Q: What are the two sequences?

A: The target is a DUF2753 family protein from Thalassomonas, possibly just one domain of it: MALWQDLLGNGNRCFDNKDYLQAEYYFQQAQACLDELWTHDGKNSRLLTAWITASHNLAALFEYQGNPELALSYLQLPHQRVLAISQDQEYDEDMRLIAQNALRLTLRALLEFAQKYPICQSCLKQLTDLQALIEQDSPRLH

The starting design is a 64-residue minibinder: MRFAFIKYMLEFILEFLKEKKENNGDDDVDDDIEFVEDALEGGSSVSDEDFDKIMDLLEFVLSS

Predicted structure:
């Protein structure tokens, strides 16, 4: 069992025991572990997907605790990461495609969050601009 | 939080699997669809094996 998987499991167990500070610690440690592993294995899409999952778990934790501002930050973080990967020529085409597809997931998470909580106008504009850009991905440039 | 995967993530996977089934007329994804639907309904903690399977499905979806 990988270290990051143990850290996520410990975070879940702490959450079940209502130890929210410790749950936050374990989920943040899972993210740090996955981020470090990524620097040495940046073609491993499983590390990316696990990292997104850890960040979204943190977002759910903060939303559950009534802190939607922090929850939003942890939804934005993976969104910004996969956007950066999708645009970075240091990554091969397969990883850039995976990141492009992951933008649909991270955008979905942010748009669903925005349906539940008012978000700042600049944040909403960024989401709607990206949604329009993704819709332009069809071949209509002539 | 016992649920390691967030509802919208599982819904994202489910939409892809249902679209793949509809477009291809392929029943190969029926077990995966049932698995994801059960995960959405349960809302409880996910075993290590179930977590690995969800991660595999997410990778499949993101690689398509």
């Amino acid at each position: 069992m990988a270290l990051w998987q143990d850290l996520l499991g410990n975070g879940n167990r702490c959450f079940d025991n209502k130890d929210y500070l410790q749950a936050e610690y374990y989920f943040q440690q899972a993210q740090a572990c996955l981020d470090e592993l990524w620097t040495h294995d940046g073609k491993n899409s499983r590390l990316l997907t696990a990292w997104i999952t850890a960040s979204h778990n943190l977002a759910a934790l903060f939303e559950y605790q009534g802190n939607p501002e922090l929850a939003l930050s942890y939804l934005q973080l993976p969104h910004q990461r996969v956007l950066a990967i999708s645009q970075d020529q240091e990554y091969d085409e397969d990883m850039r495609l995976i990141a492009q597809n992951a933008l649909r997931l991270t955008l979905r998470a942010l748009l669903e969050f925005a349906q539940k909580y008012p978000i700042c106008q600049s944040c909403l504009k960024q989401l709607t601009d990206l949604q329009a850009l993704i819709e332009q991905d069809s071949p209509r440039l002539h | 939080m016992r649920f390691a995967f967030i509802k919208y993530m599982l819904e994202f996977i489910l939409e892809f699997l249902k679209e793949k089934k509809e477009n291809n007329g392929d029943d190969d994804v029926d077990d995966d669809i049932e698995f994801v639907e059960d995960a959405l309904e349960g809302g409880s903690s996910v075993s290590d094996e179930d977590f690995d399977k969800i991660m595999d499905l997410l990778e499949f979806v993101l690689s398509s």

Q: Where does the binder sit?

A: On a mostly helical surface. Its N-terminal segment lies near target F15 and D16, its first helix meets target H56, L105 and R108, and its third helix covers target R46, T49 and N101. All structures and effects of mutations here are computed, not measured.

Q: Would a binder with F12->W and E15->Q be preferred over the start?

A: No, the start is predicted to bind better. In the first helix, F12 packs on target R104 and L105, and E15 forms a salt bridge with target R108. The variant has no reliable pose; either the larger ring or the lost charge could be responsible.

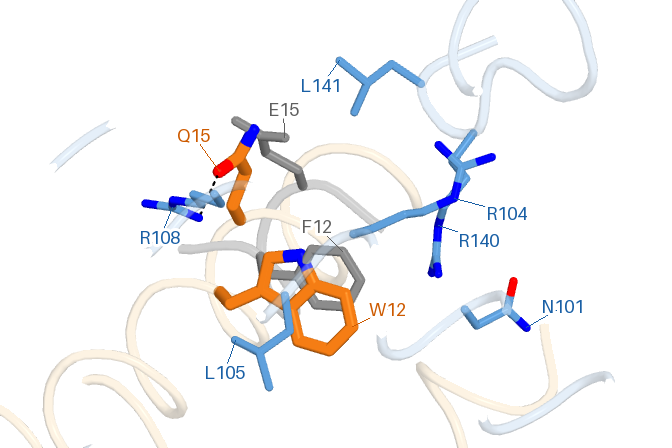
F12->W and E15->Q near target R104, L105 and R108, with old side chains gray, new ones orange and target residues blue. Dashes in these pictures mark polar contacts in a single prediction; some don't hold up in repeat predictions, and the text doesn't count them.

Q: Should S64->I bind worse than the running best?

A: Yes, it is predicted to. Both side chains only graze target N101 from the binder's tail, so the contacts don't explain the loss.

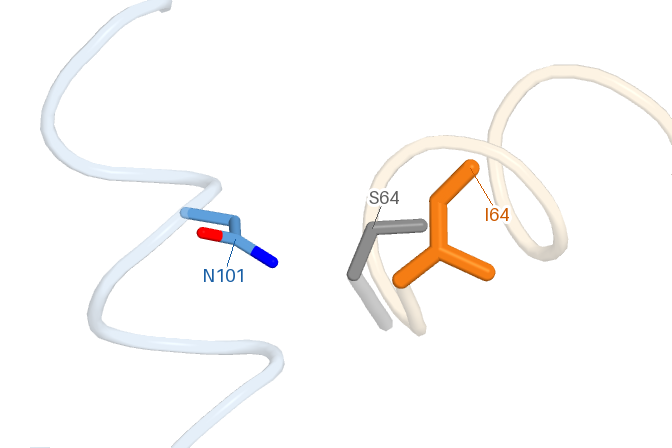
S64->I beside target N101.

Q: With F5->V and D48->G, is the binder stronger or weaker?

A: Much weaker, by prediction, with no dependable pose. Loop residue F5 only brushes target N57, and D48 in the third helix has no steady contact. The cause may lie in the binder's own shape, since glycine tends to loosen helices.

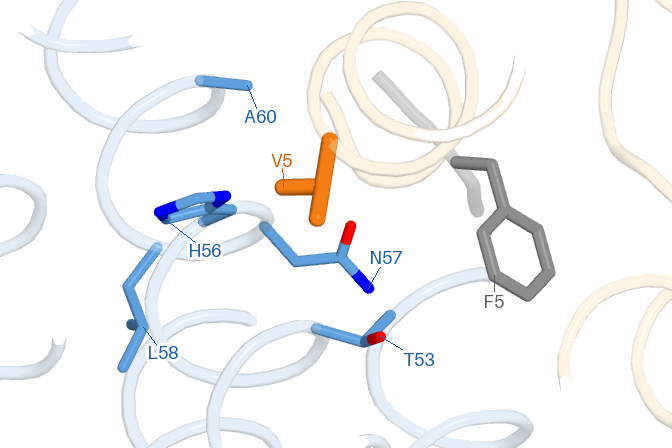
F5->V near target T53, H56 and N57, overlaid on the earlier pose.

Q: Would E11->A with E59->R be preferred?

A: No, predicted binding is far worse, and the pose is uncertain. E11 gives up a salt bridge with target R108. In the third helix, E59 hydrogen-bonds to target S45 and the R46 backbone and pairs with R46's charge, which an arginine would probably repel.

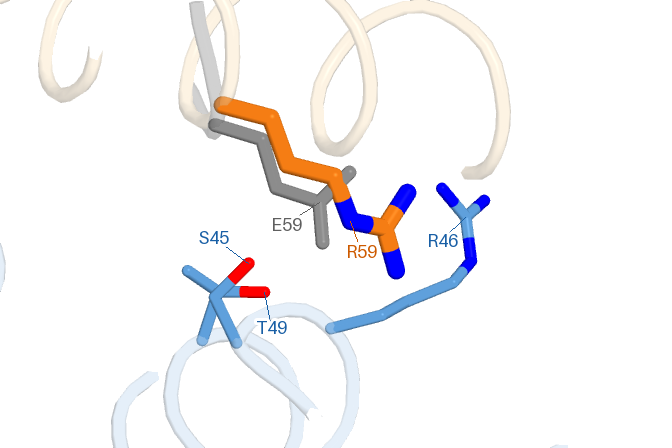
E59->R near target S45, R46 and T49, overlaid on the earlier pose.

Q: Should A4->L with F12->V bind worse?

A: Yes, that is the prediction. Strand position 4 makes no steady contact either way. V12 keeps target L105 but no longer reaches R104, and binder Y8 stops packing on target H56. Valine may be too small here.

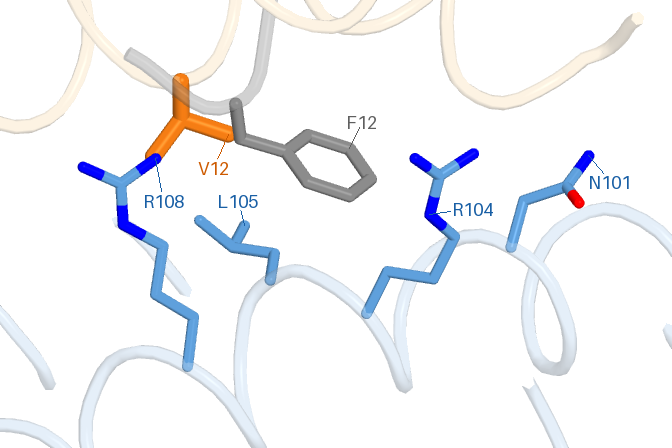
F12->V near target R104 and L105.

Q: Is F5->I alone stronger or weaker?

A: Much weaker in the prediction, with no trustworthy pose. F5's slight contact with target N57 doesn't explain this. Both valine and isoleucine branch close to the backbone, which may not suit this loop.

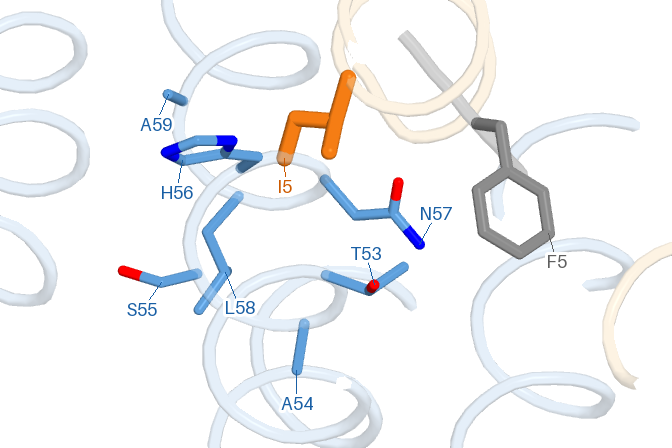
F5->I near target T53, H56 and N57, overlaid on the earlier pose.

Q: Would R2->F with F3->D be preferred?

A: No, the running best is predicted to bind better. Strand residue R2 trades its salt bridge with target D16 for packing on target F15 and N57, perhaps a poor exchange. Position 3 has no steady contact before or after, and binder Y8 again slips off target H56.

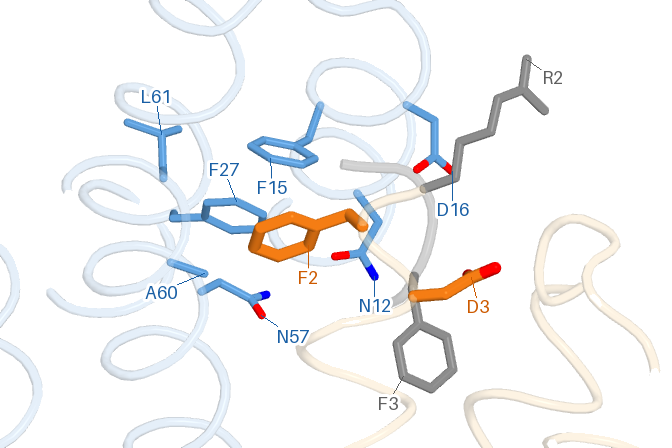
R2->F and F3->D near target F15, D16 and N57.

Q: Should S63->N bind worse?

A: No, it is predicted to bind better and becomes the running best. At the end of the third helix, serine hardly reaches target L97 and I98. The longer asparagine packs on I98 and hydrogen-bonds to target S45, while binder E59 gains packing on target S45 and T49. This probably secures the helix end.

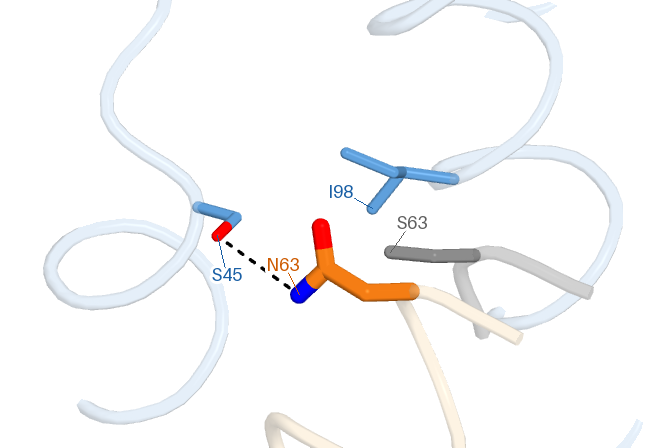
S63->N with target S45 and I98.

Q: On that background, is E59->N stronger or weaker?

A: Much weaker, as modelled, and no pose is reliable. Asparagine is shorter and neutral, so it cannot form the salt bridge with target R46. This single mutation suggests that glutamate's charge, reach or both matter.

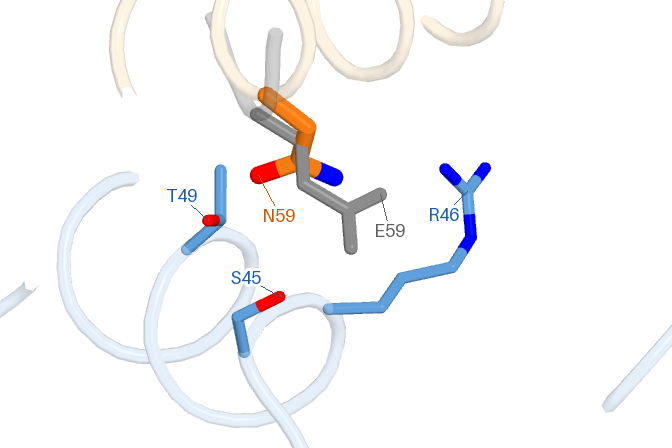
E59->N near target S45, R46 and T49, overlaid on the earlier pose.

Q: Would E15->G with E59->D be preferred?

A: No, predicted binding falls sharply and the pose shifts. G15 loses the salt bridge with target R108. D59 still meets target S45 and R46, but without the salt bridge or backbone hydrogen bond. Binder Y8 also leaves target L105 and R108.

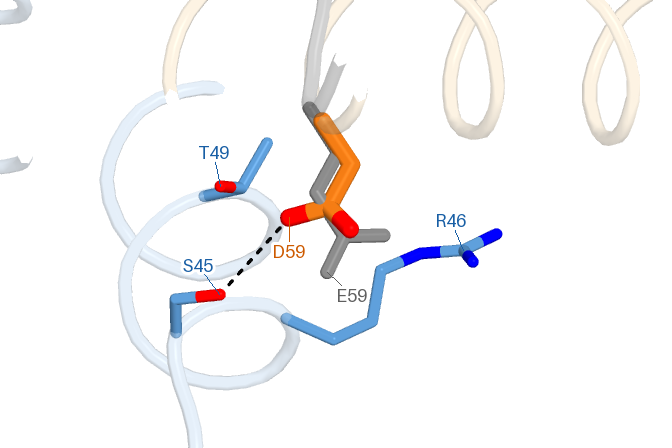
E59->D near target S45, R46 and T49.

Q: Should N23->A with D52->P bind worse?

A: Yes, by prediction. N23 loses faint contact with the target's C-terminus, and D52 with target M1 and Q5. Proline may distort the third helix, which would fit binder E59 losing its packing on target S45 and T49.

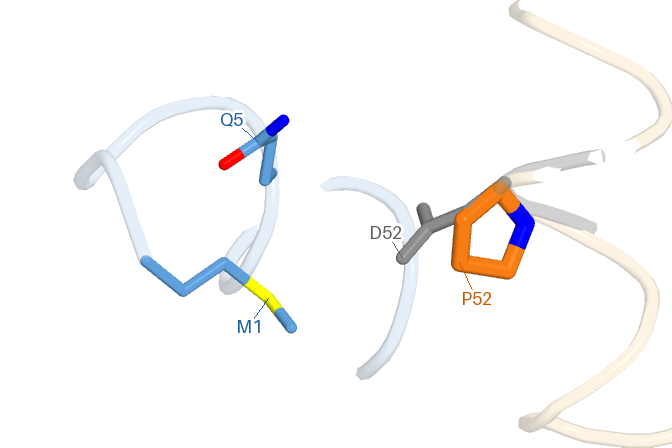
D52->P near target M1 and Q5.

Q: Are I6->D and M55->N stronger or weaker together?

A: Much weaker, as computed. Loop residue I6 packs on target H56, which aspartate scarcely touches. M55 in the third helix covers target T49, A50 and T53, whereas asparagine packs only on R46. Binder Y8 also loses its hydrogen bond to target H56. Both short polar replacements seem to leave surface uncovered.

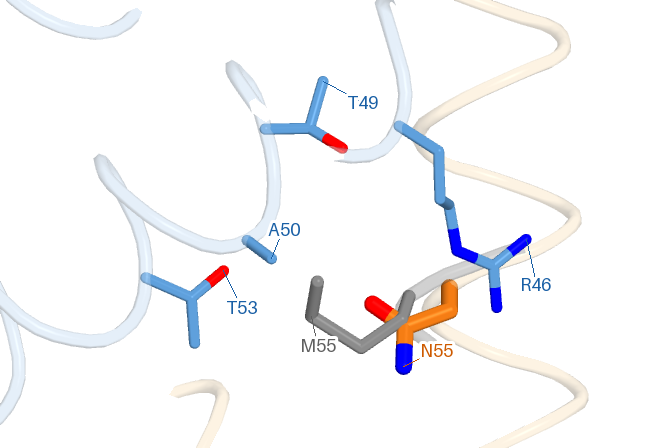
M55->N near target R46, T49, A50 and T53.

Q: Would F3->I with E15->N be preferred?

A: No, it is predicted to bind far worse, with no clear pose. In the current running best, F3 sits against target F15, F27, N57, A60 and L61, a largely hydrophobic patch that isoleucine may fill poorly. N15 also gives up the charge that pairs with target R108.

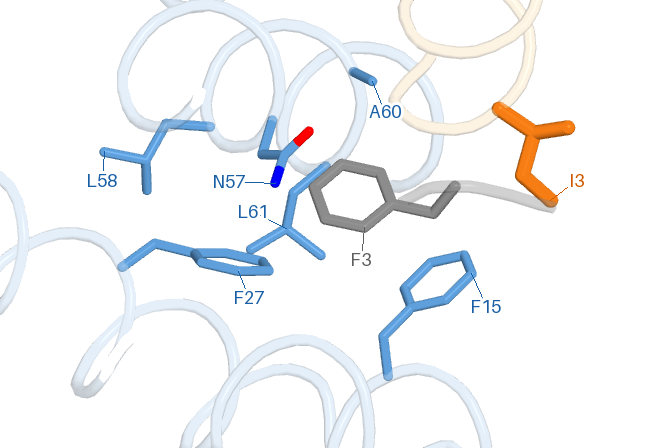
F3->I near target F15, F27, A60 and L61, overlaid on the earlier pose.

Q: Should Y8->D with F16->L bind worse?

A: Yes, far worse in the prediction. In the first helix, Y8 hydrogen-bonds to target H56 and packs on H56, L105, R108, A109 and E112. Aspartate loses all of this and puts a negative charge near E112. That is the likelier cause, as position 16 only goes from no steady contact to brushing target R104.

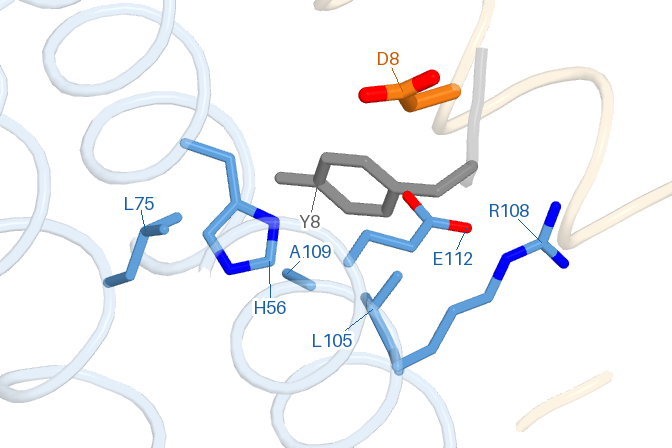
Y8->D near target H56, L105, A109 and E112.

Q: Is F3->Y stronger or weaker?

A: Much weaker, by prediction, and the pose is unreliable. Tyrosine adds only a hydroxyl, which may lack room or a partner among target F15, F27 and L61.

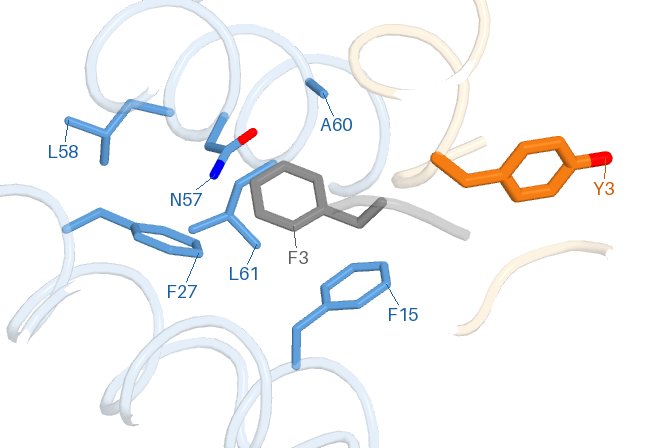
F3->Y near target F15, F27 and L61, overlaid on the earlier pose.

Q: Would F12->P with E59->D be preferred?

A: No, the running best is predicted to bind better. P12 packs on target L105 and R108 instead of R104 and L105, and may bend the first helix; binder Y8 loses its hydrogen bond to target H56. This time D59 keeps the salt bridge with target R46, but hydrogen-bonds to T49 instead of S45.

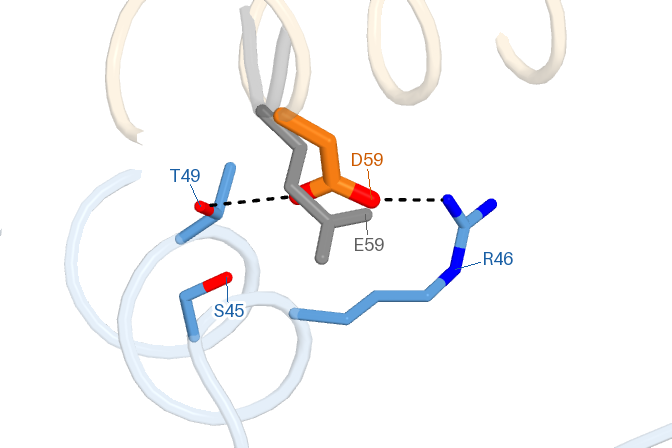
E59->D with target S45, R46 and T49.

Q: Should E41->K with L62->F bind worse?

A: No, predicted binding improves, and both mutations enter the running best. Position 41, in the second helix, makes no steady contact either way. In the third helix, F62 keeps leucine's contacts with target T49, N101 and A102 and also reaches I52 and L105. Fuller hydrophobic packing is the likely gain, though neither mutation is tried alone.

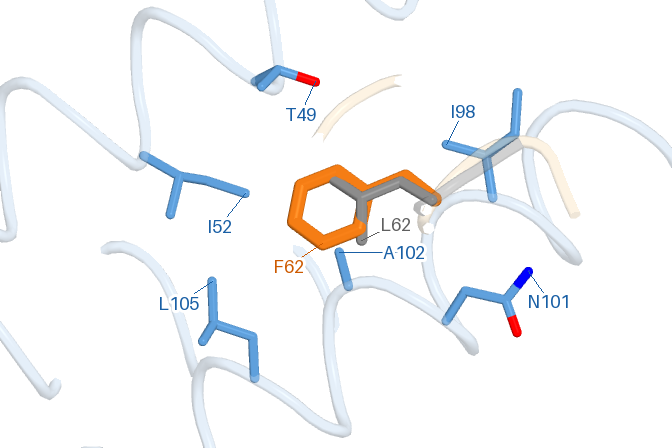
L62->F with target T49, I52, N101, A102 and L105.

Q: With A4->R and I6->Q added, is the binder stronger or weaker?

A: Stronger, as predicted, making this the running best. A4 has no steady contact, but R4 forms a salt bridge with target D16, hydrogen-bonds to N12 and N57, and packs on F15. Where I6 by now only grazes target N57, Q6 hydrogen-bonds to it and packs on H56. The strand rearranges, with binder R2 leaving target D16. Long polar side chains seem to suit this patch, though the credit can't be divided.

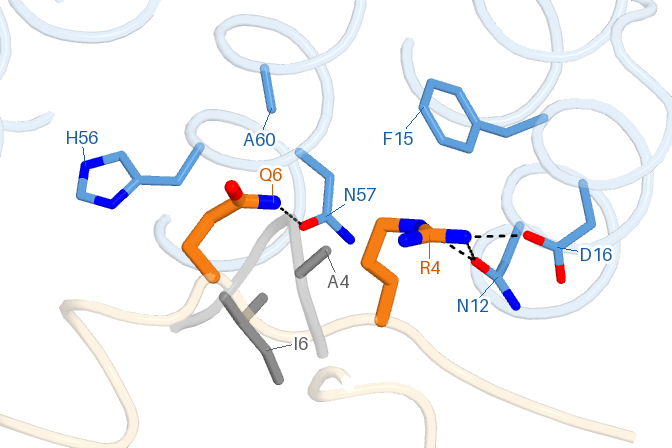
A4->R and I6->Q near target N12, D16, H56 and N57, with the old binder overlaid on the new pose.

Q: Would Y8->E with E59->N be preferred?

A: No, predicted binding is worse and the pose moves. E8 loses target H56, L105 and A109 and sits against the like charge of E112. N59 hydrogen-bonds to target S45 and T49 but has no salt bridge with R46. Either loss could matter.

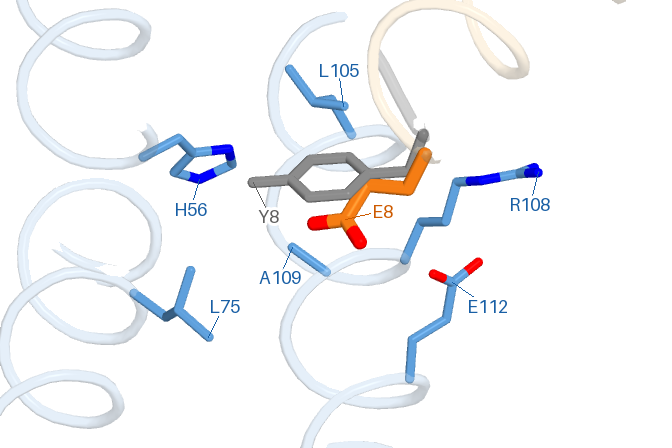
Y8->E near target H56, L105, A109 and E112.

Q: Which design is best overall?

A: The one carrying A4->R, I6->Q, E41->K, L62->F and S63->N. It is predicted to bind far better than the start, with a confidently modelled interface: MRFRFQKYMLEFILEFLKEKKENNGDDDVDDDIEFVEDALKGGSSVSDEDFDKIMDLLEFVFNS

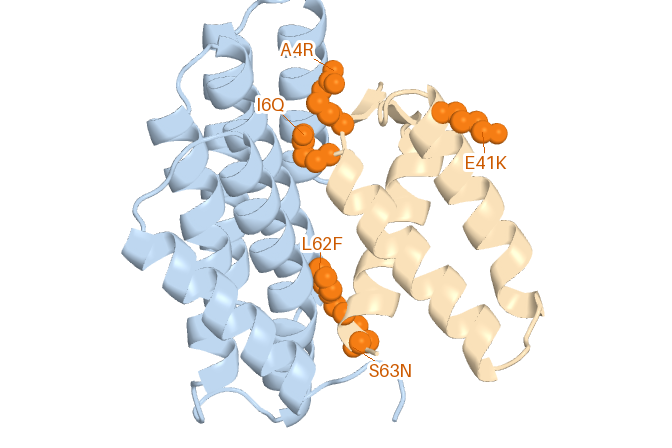
The whole final complex, with the target pale blue, the binder pale orange and changed side chains as orange spheres.

Q: What does this target want from a binder?

A: In the third helix, the predictions favor glutamate at 59 for target S45 and R46, and asparagine at 63 for target S45 and I98. Single mutations support both. They also favor hydrophobic bulk, with methionine at 55 over target T49 and A50 and phenylalanine at 62 against target A102 and L105.

In the first helix, they favor tyrosine at 8 for target H56, phenylalanine at 12 for target R104 and L105, and glutamates at 11 and 15 for target R108. Near the N-terminus, they favor arginine at 4 and glutamine at 6 for target N12, D16 and N57, with phenylalanines kept at 3 and 5. In the final pose, binder F3 lies on target M1, Q5, L8 and G9, and F5 on target T53. Apart from positions 3 and 5, these preferences rest on paired mutations and are less certain.

The predictions disfavor acids at 8 beside target E112, shortening or neutralizing E59, tyrosine at 3, isoleucine or valine at 5, and proline or glycine within the contacting helices.